User: An asparagine in a loop of my target sits right against an antibody's light chain. The target is an Ig-like domain-containing protein from Osteoglossocephalai, possibly just one domain of it, and the binder is an Fv.

Target sequence: MTVEWLRPDLTQANRLVHLYEGHKDRNEAQIKSYRGRTGLFKEELQKGNTSLKLSAVQPSDEGDYKCLIQSDGDVWVI

Starting binder: VH: EVQLQESGTELVKPGASVKISCKASGYSFFLNESHWVKQRPEQGLEWIGYIDLETGVIKYNEKFKVKATLTADQSSSTAYMQLNSLTSEDSAVYFCKRSLFGFGGPDYWGQGTTLTVSS VL: DIELTQSPSSLSASLGGKVTITCKASQDVSKNLGWYQHKPGKGPRLLIHYASSLKPGIPSRFRGSGSGRDYSFSISNLEGGDIATYYCLQEYLDITFGGGTKLEIK

In silico complex, binder last:
């Protein structure tokens, strides 16, 4: 199961807010301003809740967010 | 299934303009970004730009900002690229790509449109 | 523009072998780098995203790694179907392709 949170409203090519892949956070490609400030609720993932946790909120965090969920080749957009 | 159909092969004279189309069929309403890529034989791939079919936002590779004009018709799920003031340097295969976000999401490509510019 | 220098420009290898292709960016792209396979007469196919994330349906004998400015891509256990041109692509600030590597299998 892969969970990917994105900022599609940003004008730069890199729009990755948070990546969960292979049962762990993989945020090396994350937008630098989000580093250290994002997470998922890991116990909620098995219940289908992929909500993004964002700490130390900044004005630049305001915008449109989208979530891509991939499981066994299927893709969902929230 | 999503399929992308590009317009057919074009043979044109220098100085003319051409408009290439890319129509998505199937379950494609969520694939809002239409990207265009140039491939010259033996020279590789170059990104031209994209248009968001829902918002109309356009981004160009600066190299192509004058050469190319991107438009779209959301109701027909069709993106267009017009190439102006054609020269032999514009002879290439042109691919369209539809995606959710850039190059990383679901990856749908057209078959390519071959453009030949000759006198 | 962020430039990608892809090496080598061509390769020849044996069936069952392994090849490695490198891609060096002109600046840090923070793992916003992917690898495409392109066969004549077909559209490109994304193999790897975010430097090392294998796309669904792509065999694990394809592998990517790297960080910062320096990235590599490898194909193990080469098959005839791997004859293609391979490209790195970065999408950090802008979007650019590497020069490509033409793979031949003898």
């Amino acid at each position: 199961m892969t969970v990917e949170w994105l900022r599609p409203d940003l004008t730069q090519a890199n729009r990755l807010v948070h990546l969960y892949e292979g049962h762990k956070d993989r945020n090396e490609a994350q937008i630098k301003s989000y580093r250290g400030r994002t997470g998922l609720f890991k116990e909620e993932l098995q219940k289908g809740n992929t909500s993004l946790k964002l700490s130390a909120v900044q004005p630049s965090d305001e915008g449109d967010y989208k979530c891509l969920i991939q499981s066994d080749g299927d893709v969902w957009v929230i | 299934e999503v399929q992308l159909q590009e317009s057919g092969t074009e043979l044109v004279k220098p100085g003319a303009s051409v408009k290439i189309s890319c129509k998505a069929s199937g379950y494609s309403f969520f694939l809002n970004e239409s990207h265009w890529v140039k491939q010259r034989p033996e020279q590789g791939l170059e990104w031209i730009g994209y248009i968001d079919l829902e918002t109309g936002v356009i981004k160009y590779n600066e190299k192509f900002k004058v050469k190319a004009t991107l438009t779209a018709d959301q109701s027909s799920s069709t993106a267009y690229m017009q190439l102006n003031s054609l020269t032999s340097e514009d002879s290439a295969v042109y691919f369209c790509k539809r995606s959710l976000f850039g190059f990383g999401g679901p990856d749908y490509w057209g078959q390519g449109t071959t453009l030949t510019v000759s006198s | 523009d962020i430039e990608l220098t892809q090496s080598p420009s061509s390769l020849s290898a044996s069936l069952g072998g392994k090849v490695t292709i490198t891609c060096k960016a002109s600046q840090d792209v923070s793992k916003n780098l992917g690898w495409y396979q392109h066969k004549p007469g077909k559209g490109p196919r994304l193999l790897i995203h975010y430097a090392s994330s294998l796309k669904p349906g792509i065999p694990s004998r394809f592998r990517g790694s790297g960080s910062g400015r320096d990235y590599s891509f490898s194909i193990s256990n080469l098959e005839g179907g791997d004859i293609a041109t391979y490209y790195c692509l970065q999408e950090y600030l802008d979007i650019t392709f590497g020069g490509g590597t033409k793979l031949e299998i003898k």

How do they meet?

Reply: All the structures and binding effects here come from computational prediction, not laboratory measurement. H: and L: mark the binder's heavy and light chains, target residues have no prefix, and numbering is sequential along each chain.

Your asparagine, N14, and its neighbor A13 form backbone hydrogen bonds with CDR-L3. L:Y50 hydrogen-bonds to E4 and rests against L16, L19 and A29. H:E33 makes a salt bridge with R15, while CDR-H3 covers the strand residues L6, K66, L68, V75 and V77. This design is the first baseline.

User: What happens with L:Y50V and L:Y92S?

Reply: The mutant is predicted to bind far worse. Valine lacks the reach and hydroxyl of L:Y50 in CDR-L2, and serine removes the CDR-L3 ring lying against N14. Either loss could matter, but the complex is too uncertain to show new contacts.

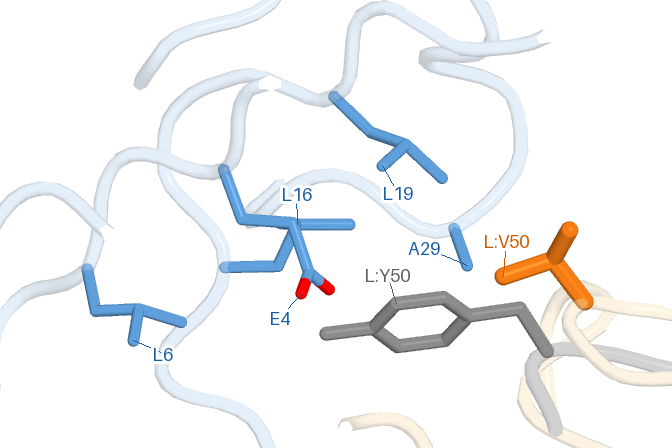
L:Y50V near target E4, L16, L19 and A29, with the old side chain gray, the new one orange and target residues blue. Each close-up shows one of several predicted models, with close polar atoms joined by dashes; the description keeps to bonds found in a majority of the models.

User: How about H:L100P with L:E91M?

Reply: This pair is predicted to bind better and becomes the baseline. In CDR-H3, proline keeps leucine's contact with L68 but gives up V77. In CDR-L3, methionine preserves the backbone bond to N14 while removing a charge. Elsewhere, H:F30 meets V75, H:Y50 hydrogen-bonds to R15, and H:E54 forms a salt bridge with K66. A stiffer loop or the lost charge may help seat the heavy chain.

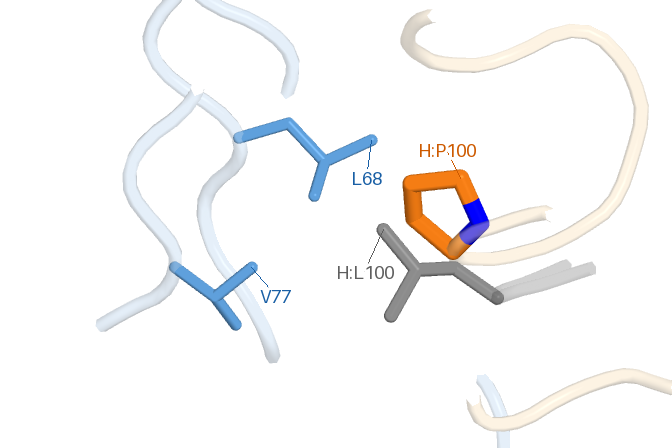
H:L100P beside target L68 and V77.

User: And H:P100I with L:Y92W?

Reply: Predicted binding is worse. Isoleucine reaches V77 as well as L68, tryptophan lies against N14 and the helical K32, and L:S30 bonds to R35. However, position L:92 loses its backbone bond to A13. The added contact may not repay that loss or the loss of proline's rigidity.

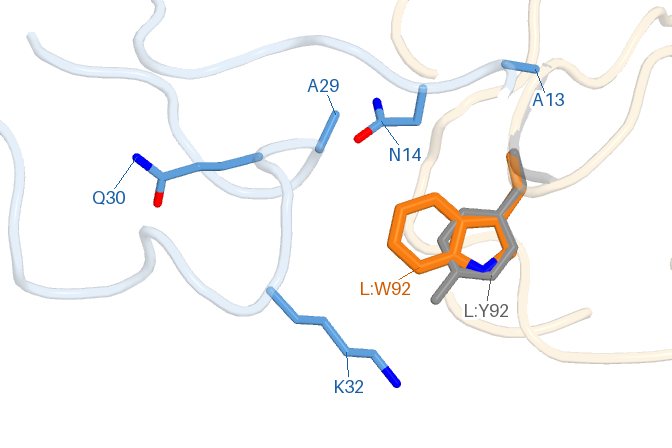
L:Y92W near target A13, N14 and K32.

User: What if H:P100I comes with H:E33W?

Reply: That mutant is also predicted to bind worse. Isoleucine touches L68, as proline does. In CDR-H1, tryptophan leans on R15 but cannot pair with its positive charge as glutamate does, a plausible cost alongside the missing proline.

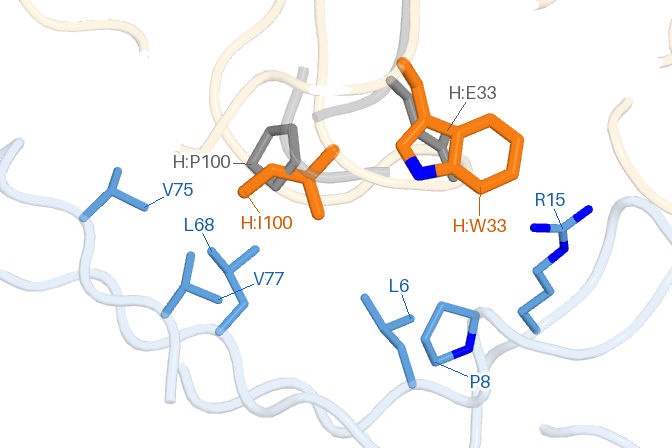
H:P100I and H:E33W with target R15, L68 and V77.

User: What do L:L93G and L:I95T do?

Reply: They make predicted binding much worse. Glycine loses the backbone bond to A13, and threonine has no consistent target contact where isoleucine rests on that alanine. Glycine's flexibility and threonine's smaller nonpolar surface may loosen this end of CDR-L3.

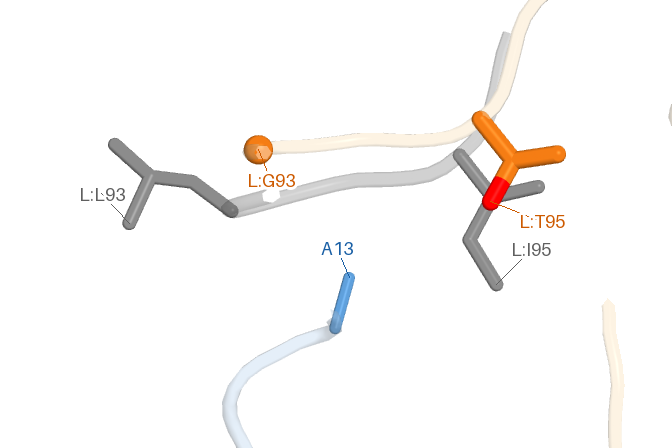
L:L93G and L:I95T beside target A13.

User: How does H:F30L with L:N32L fare?

Reply: It is predicted to bind worse. The CDR-H1 contact moves from V75 to V77. In CDR-L1, leucine touches N14 and A29 but lacks the amide that bonds to A29's backbone. The bond from L:Y92 to A13 also disappears, suggesting that L:N32 helps align the neighboring loop.

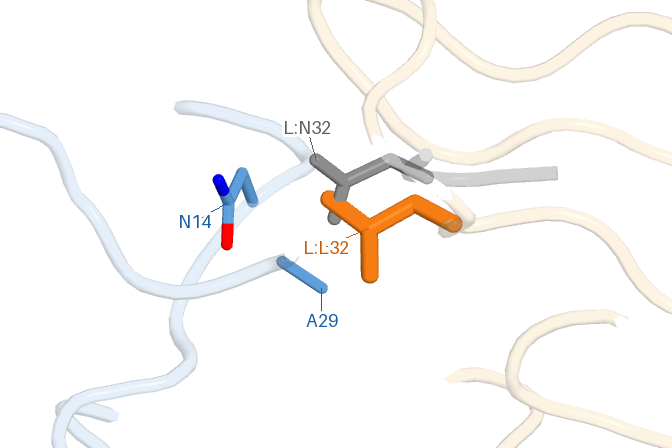
L:N32L with target N14 and A29.

User: And H:F101A together with L:N32L?

Reply: Worse binding is predicted again. Alanine in CDR-H3 keeps L6 but no longer reaches K66, and leucine again forfeits the A29 bond. Although H:V57 gains contact with T11, H:K59 loses its bond to that residue's backbone, and L:Y92 and L:L93 lose theirs to A13. A looser hold on this target loop may be responsible.

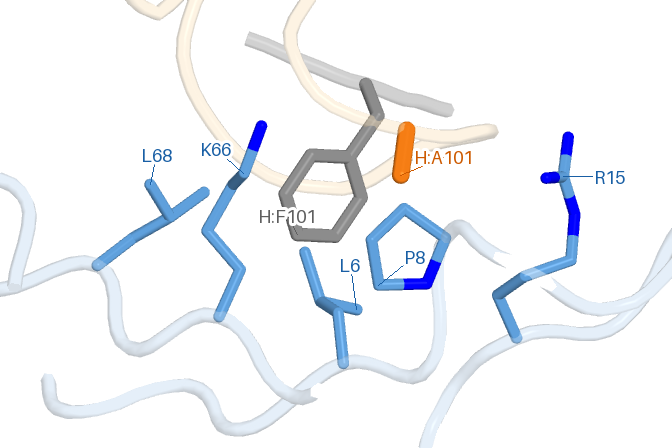
H:F101A near target L6, P8 and K66.

User: What about H:P106H and L:Y92I?

Reply: This mutant is predicted to bind far worse, and it cannot be placed reliably on the target. In the baseline, H:P106 of CDR-H3 sits against V75, and L:Y92 bonds to A13 and N14. Polar histidine may suit valine poorly, or branched isoleucine may distort the backbone pairing, but both ideas are conjecture.

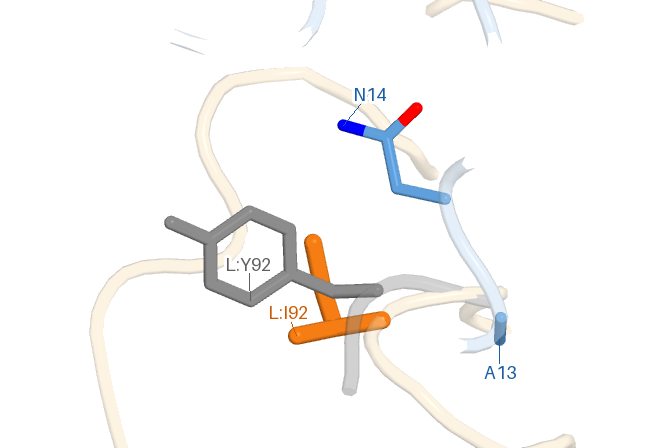
L:Y92I laid onto the baseline's pose beside target A13 and N14.

User: Suppose the swaps are L:Y50F and L:L93F.

Reply: Predicted binding is far worse, with no dependable arrangement of the complex. Phenylalanine keeps the ring at L:50 but lacks the hydroxyl for bonding to E4. At L:93, its bulk might disturb the backbone bond to A13. The two effects cannot be separated.

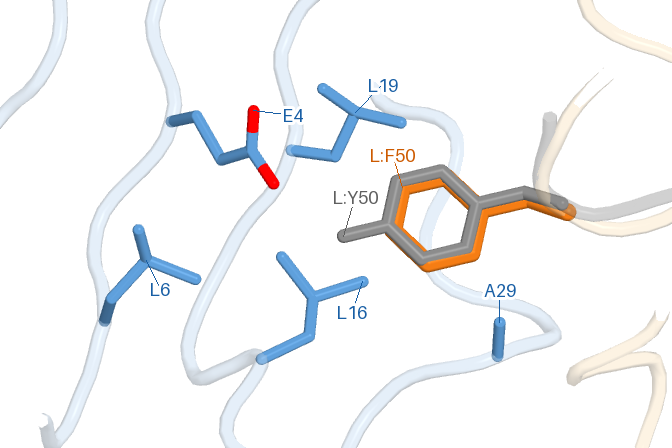
L:Y50F among target E4, L16, L19 and A29.

User: What comes of H:Y50F with L:S30T?

Reply: It is predicted to bind about as well as the baseline, which stays in place. This tyrosine, in CDR-H2, hydrogen-bonds to R15, whereas phenylalanine simply rests against it, perhaps enough with H:E33 nearby. In CDR-L1, threonine only grazes E28, A29 and R35, like serine, and also brushes N14.

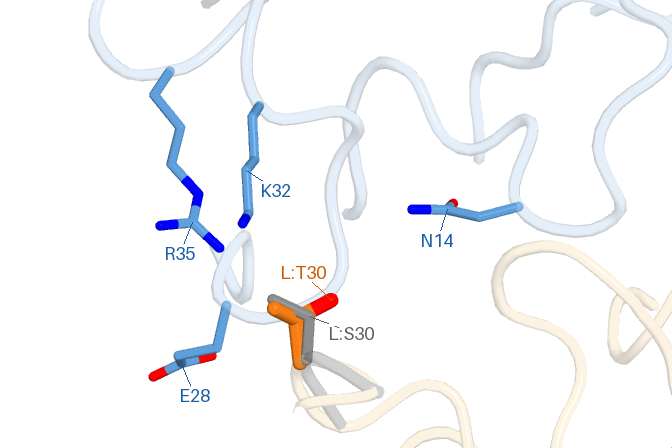
L:S30T near target N14, E28 and R35.

User: And L:S53N with L:M91E?

Reply: The pair is predicted to bind worse. Local contacts don't explain it, since asparagine in CDR-L2 still bonds to E21 and the restored glutamate keeps the N14 backbone bond. L:S30 gains a bond to R35 and L:Y92 settles against N14, but H:Y50 releases R15 and H:E54 releases K66. Those heavy-chain links first appear in the mutant carrying L:M91, hinting that this position influences how the Fv sits.

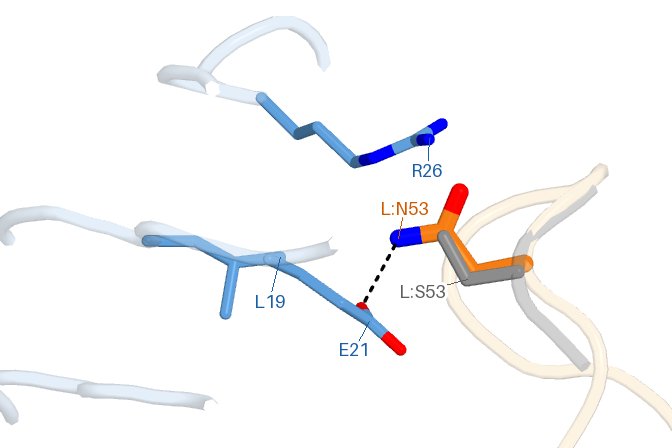
L:S53N beside target L19, E21 and R26.

User: How do L:P56I and L:L93G turn out?

Reply: Binding is predicted to be worse. Isoleucine in CDR-L2 lies against Q70 and V75, where proline only skims Q70, while glycine again loses the A13 bond. The binder shifts, bringing H:F29 to V77, H:F103 to L6 and H:G104's backbone to E4. It gives up the polar links from CDR-H2 to R15, K66 and T11, apparently a poor exchange.

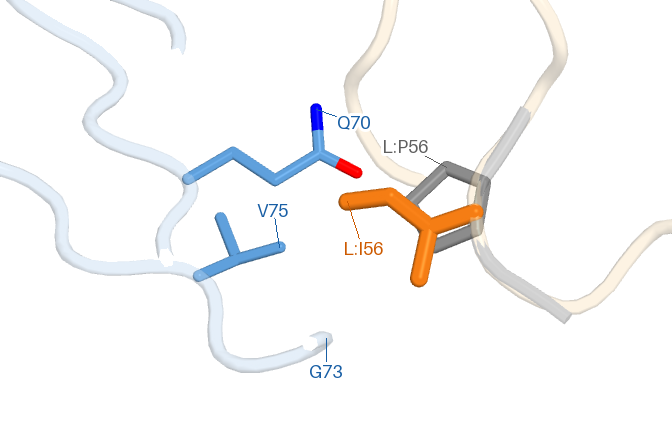
L:P56I near target Q70 and V75, with the old binder laid onto the new pose.

User: What about H:F101G with H:G104A?

Reply: This mutant is predicted to bind better, so both swaps join H:L100P and L:E91M in the baseline. Glycine surrenders the ring's contacts with L6 and K66 and only brushes the strands. Alanine, replacing a glycine that hardly meets E4 and L68, makes a backbone hydrogen bond to Q70. H:P100's backbone now bonds to K66, which loses its salt bridge with H:E54. Removing bulk and relocating the flexible glycine may let CDR-H3 fit its backbone to the strands.

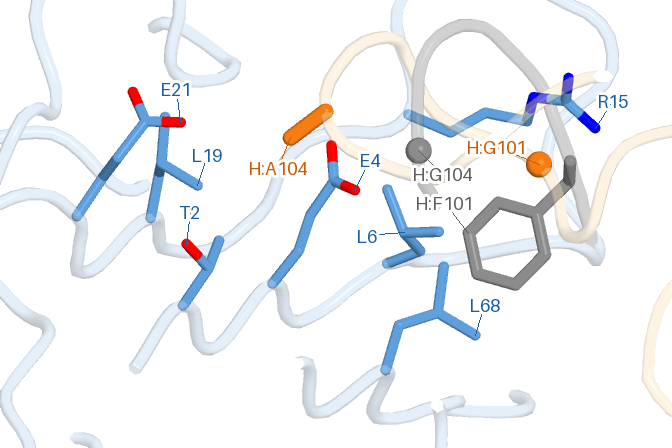
H:F101G and H:G104A near target E4, L6 and L68.

User: What happens with L:N32Y and L:S53T?

Reply: Much worse binding is predicted. Tyrosine touches N14 and A29 without bonding to A29's backbone, and threonine fails to keep serine's bond to E21. The bonds from H:A104 to Q70 and L:Y92 to A13 vanish too, as does the salt bridge between L:D28 and K32. The larger side chains may push the surfaces out of register.

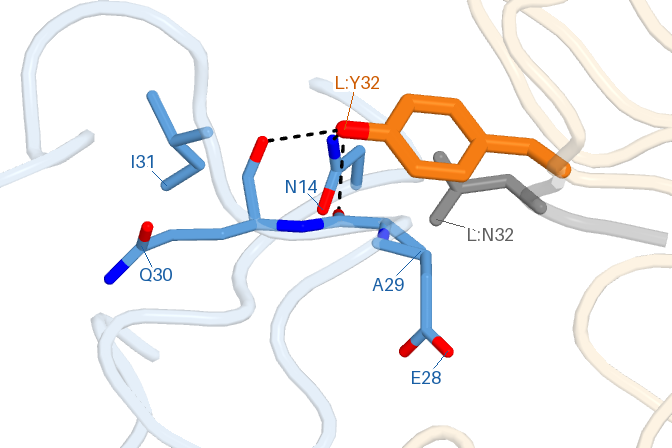
L:N32Y with target N14, E28 and A29.

User: And H:P100M with H:G102K?

Reply: These swaps are predicted to make binding far worse. Methionine spreads over K66, L68 and V77 but loses the backbone bond to K66. Lysine merely grazes N14, where glycine skims E4 and L6. H:A104 lets go of Q70, and H:F30 and H:P106 leave V75, suggesting that CDR-H3's shape depends on the proline, the glycine or both.

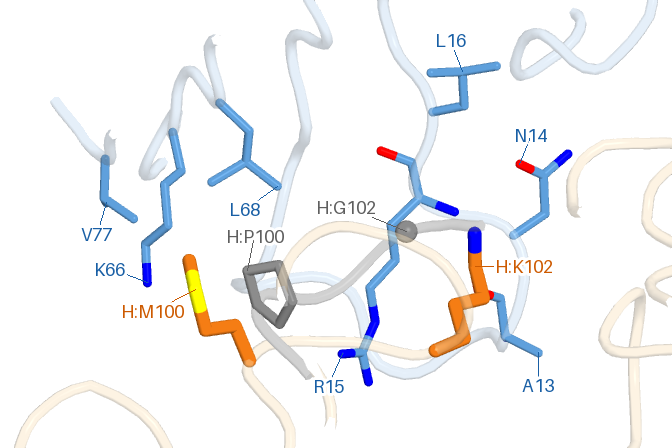
H:P100M and H:G102K near target N14, K66, L68 and V77.

User: How about L:H49Y with L:Y50E?

Reply: The mutant is predicted to bind far worse. Tyrosine at framework position L:49 loses histidine's bond to E21, and L:S53 loses its own. Glutamate at L:50 keeps contact with A29 but abandons E4, L16 and L19, and it places a negative charge near E28, where repulsion is likely.

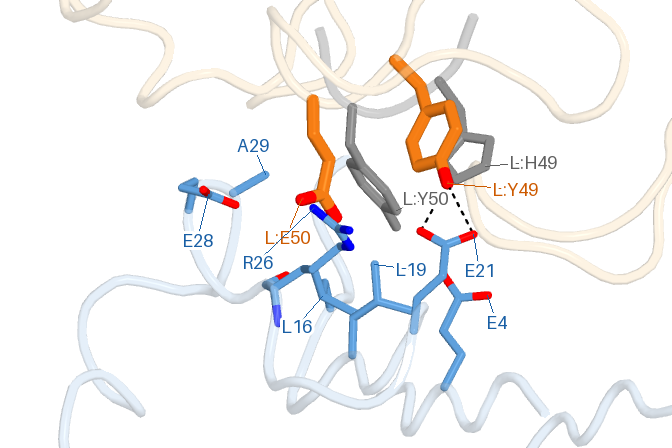
L:Y50E and L:H49Y among target E4, L19, E21 and E28.

User: Which design comes out best overall?

Reply: The one carrying H:L100P, H:F101G, H:G104A and L:E91M. It is predicted to bind far better than the start, with moderate confidence in the modelled interface.

Its sequence: VH: EVQLQESGTELVKPGASVKISCKASGYSFFLNESHWVKQRPEQGLEWIGYIDLETGVIKYNEKFKVKATLTADQSSSTAYMQLNSLTSEDSAVYFCKRSPGGFAGPDYWGQGTTLTVSS VL: DIELTQSPSSLSASLGGKVTITCKASQDVSKNLGWYQHKPGKGPRLLIHYASSLKPGIPSRFRGSGSGRDYSFSISNLEGGDIATYYCLQMYLDITFGGGTKLEIK

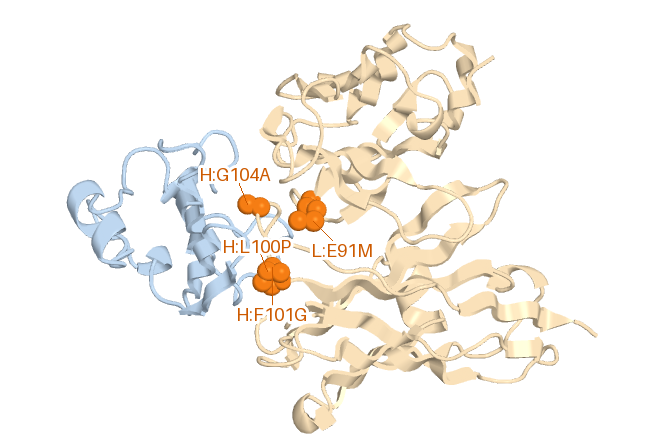
The whole final complex, with the target pale blue, the binder pale orange and side chains that differ from the start as orange spheres.

User: So what does this target want from a binder?

Reply: Because the swaps come in pairs, preferences at single positions are inferences. At A13 and N14, the predictions favor backbone pairing with L:M91, L:Y92 and L:L93, supported by nonpolar L:I95 and the small amide of L:N32, which bonds to A29. Around acidic E4 and E21, they favor hydrogen-bonding side chains: L:H49, L:S53 and L:Y50, whose ring also covers L16 and L19. R15 and K32 pair with acidic H:E33 and L:D28, while H:50 appears to accept tyrosine or phenylalanine.

Across the strands, the predictions favor a CDR-H3 with prolines at H:100 and H:106 against L68 and V75, and small residues at H:101, H:102 and H:104, so that its backbone can reach K66, E4 and Q70. They argue against negative charge near E28, glycine at L:93, larger hydrophobic residues at L:32, and extra side-chain contact bought at the cost of backbone hydrogen bonds.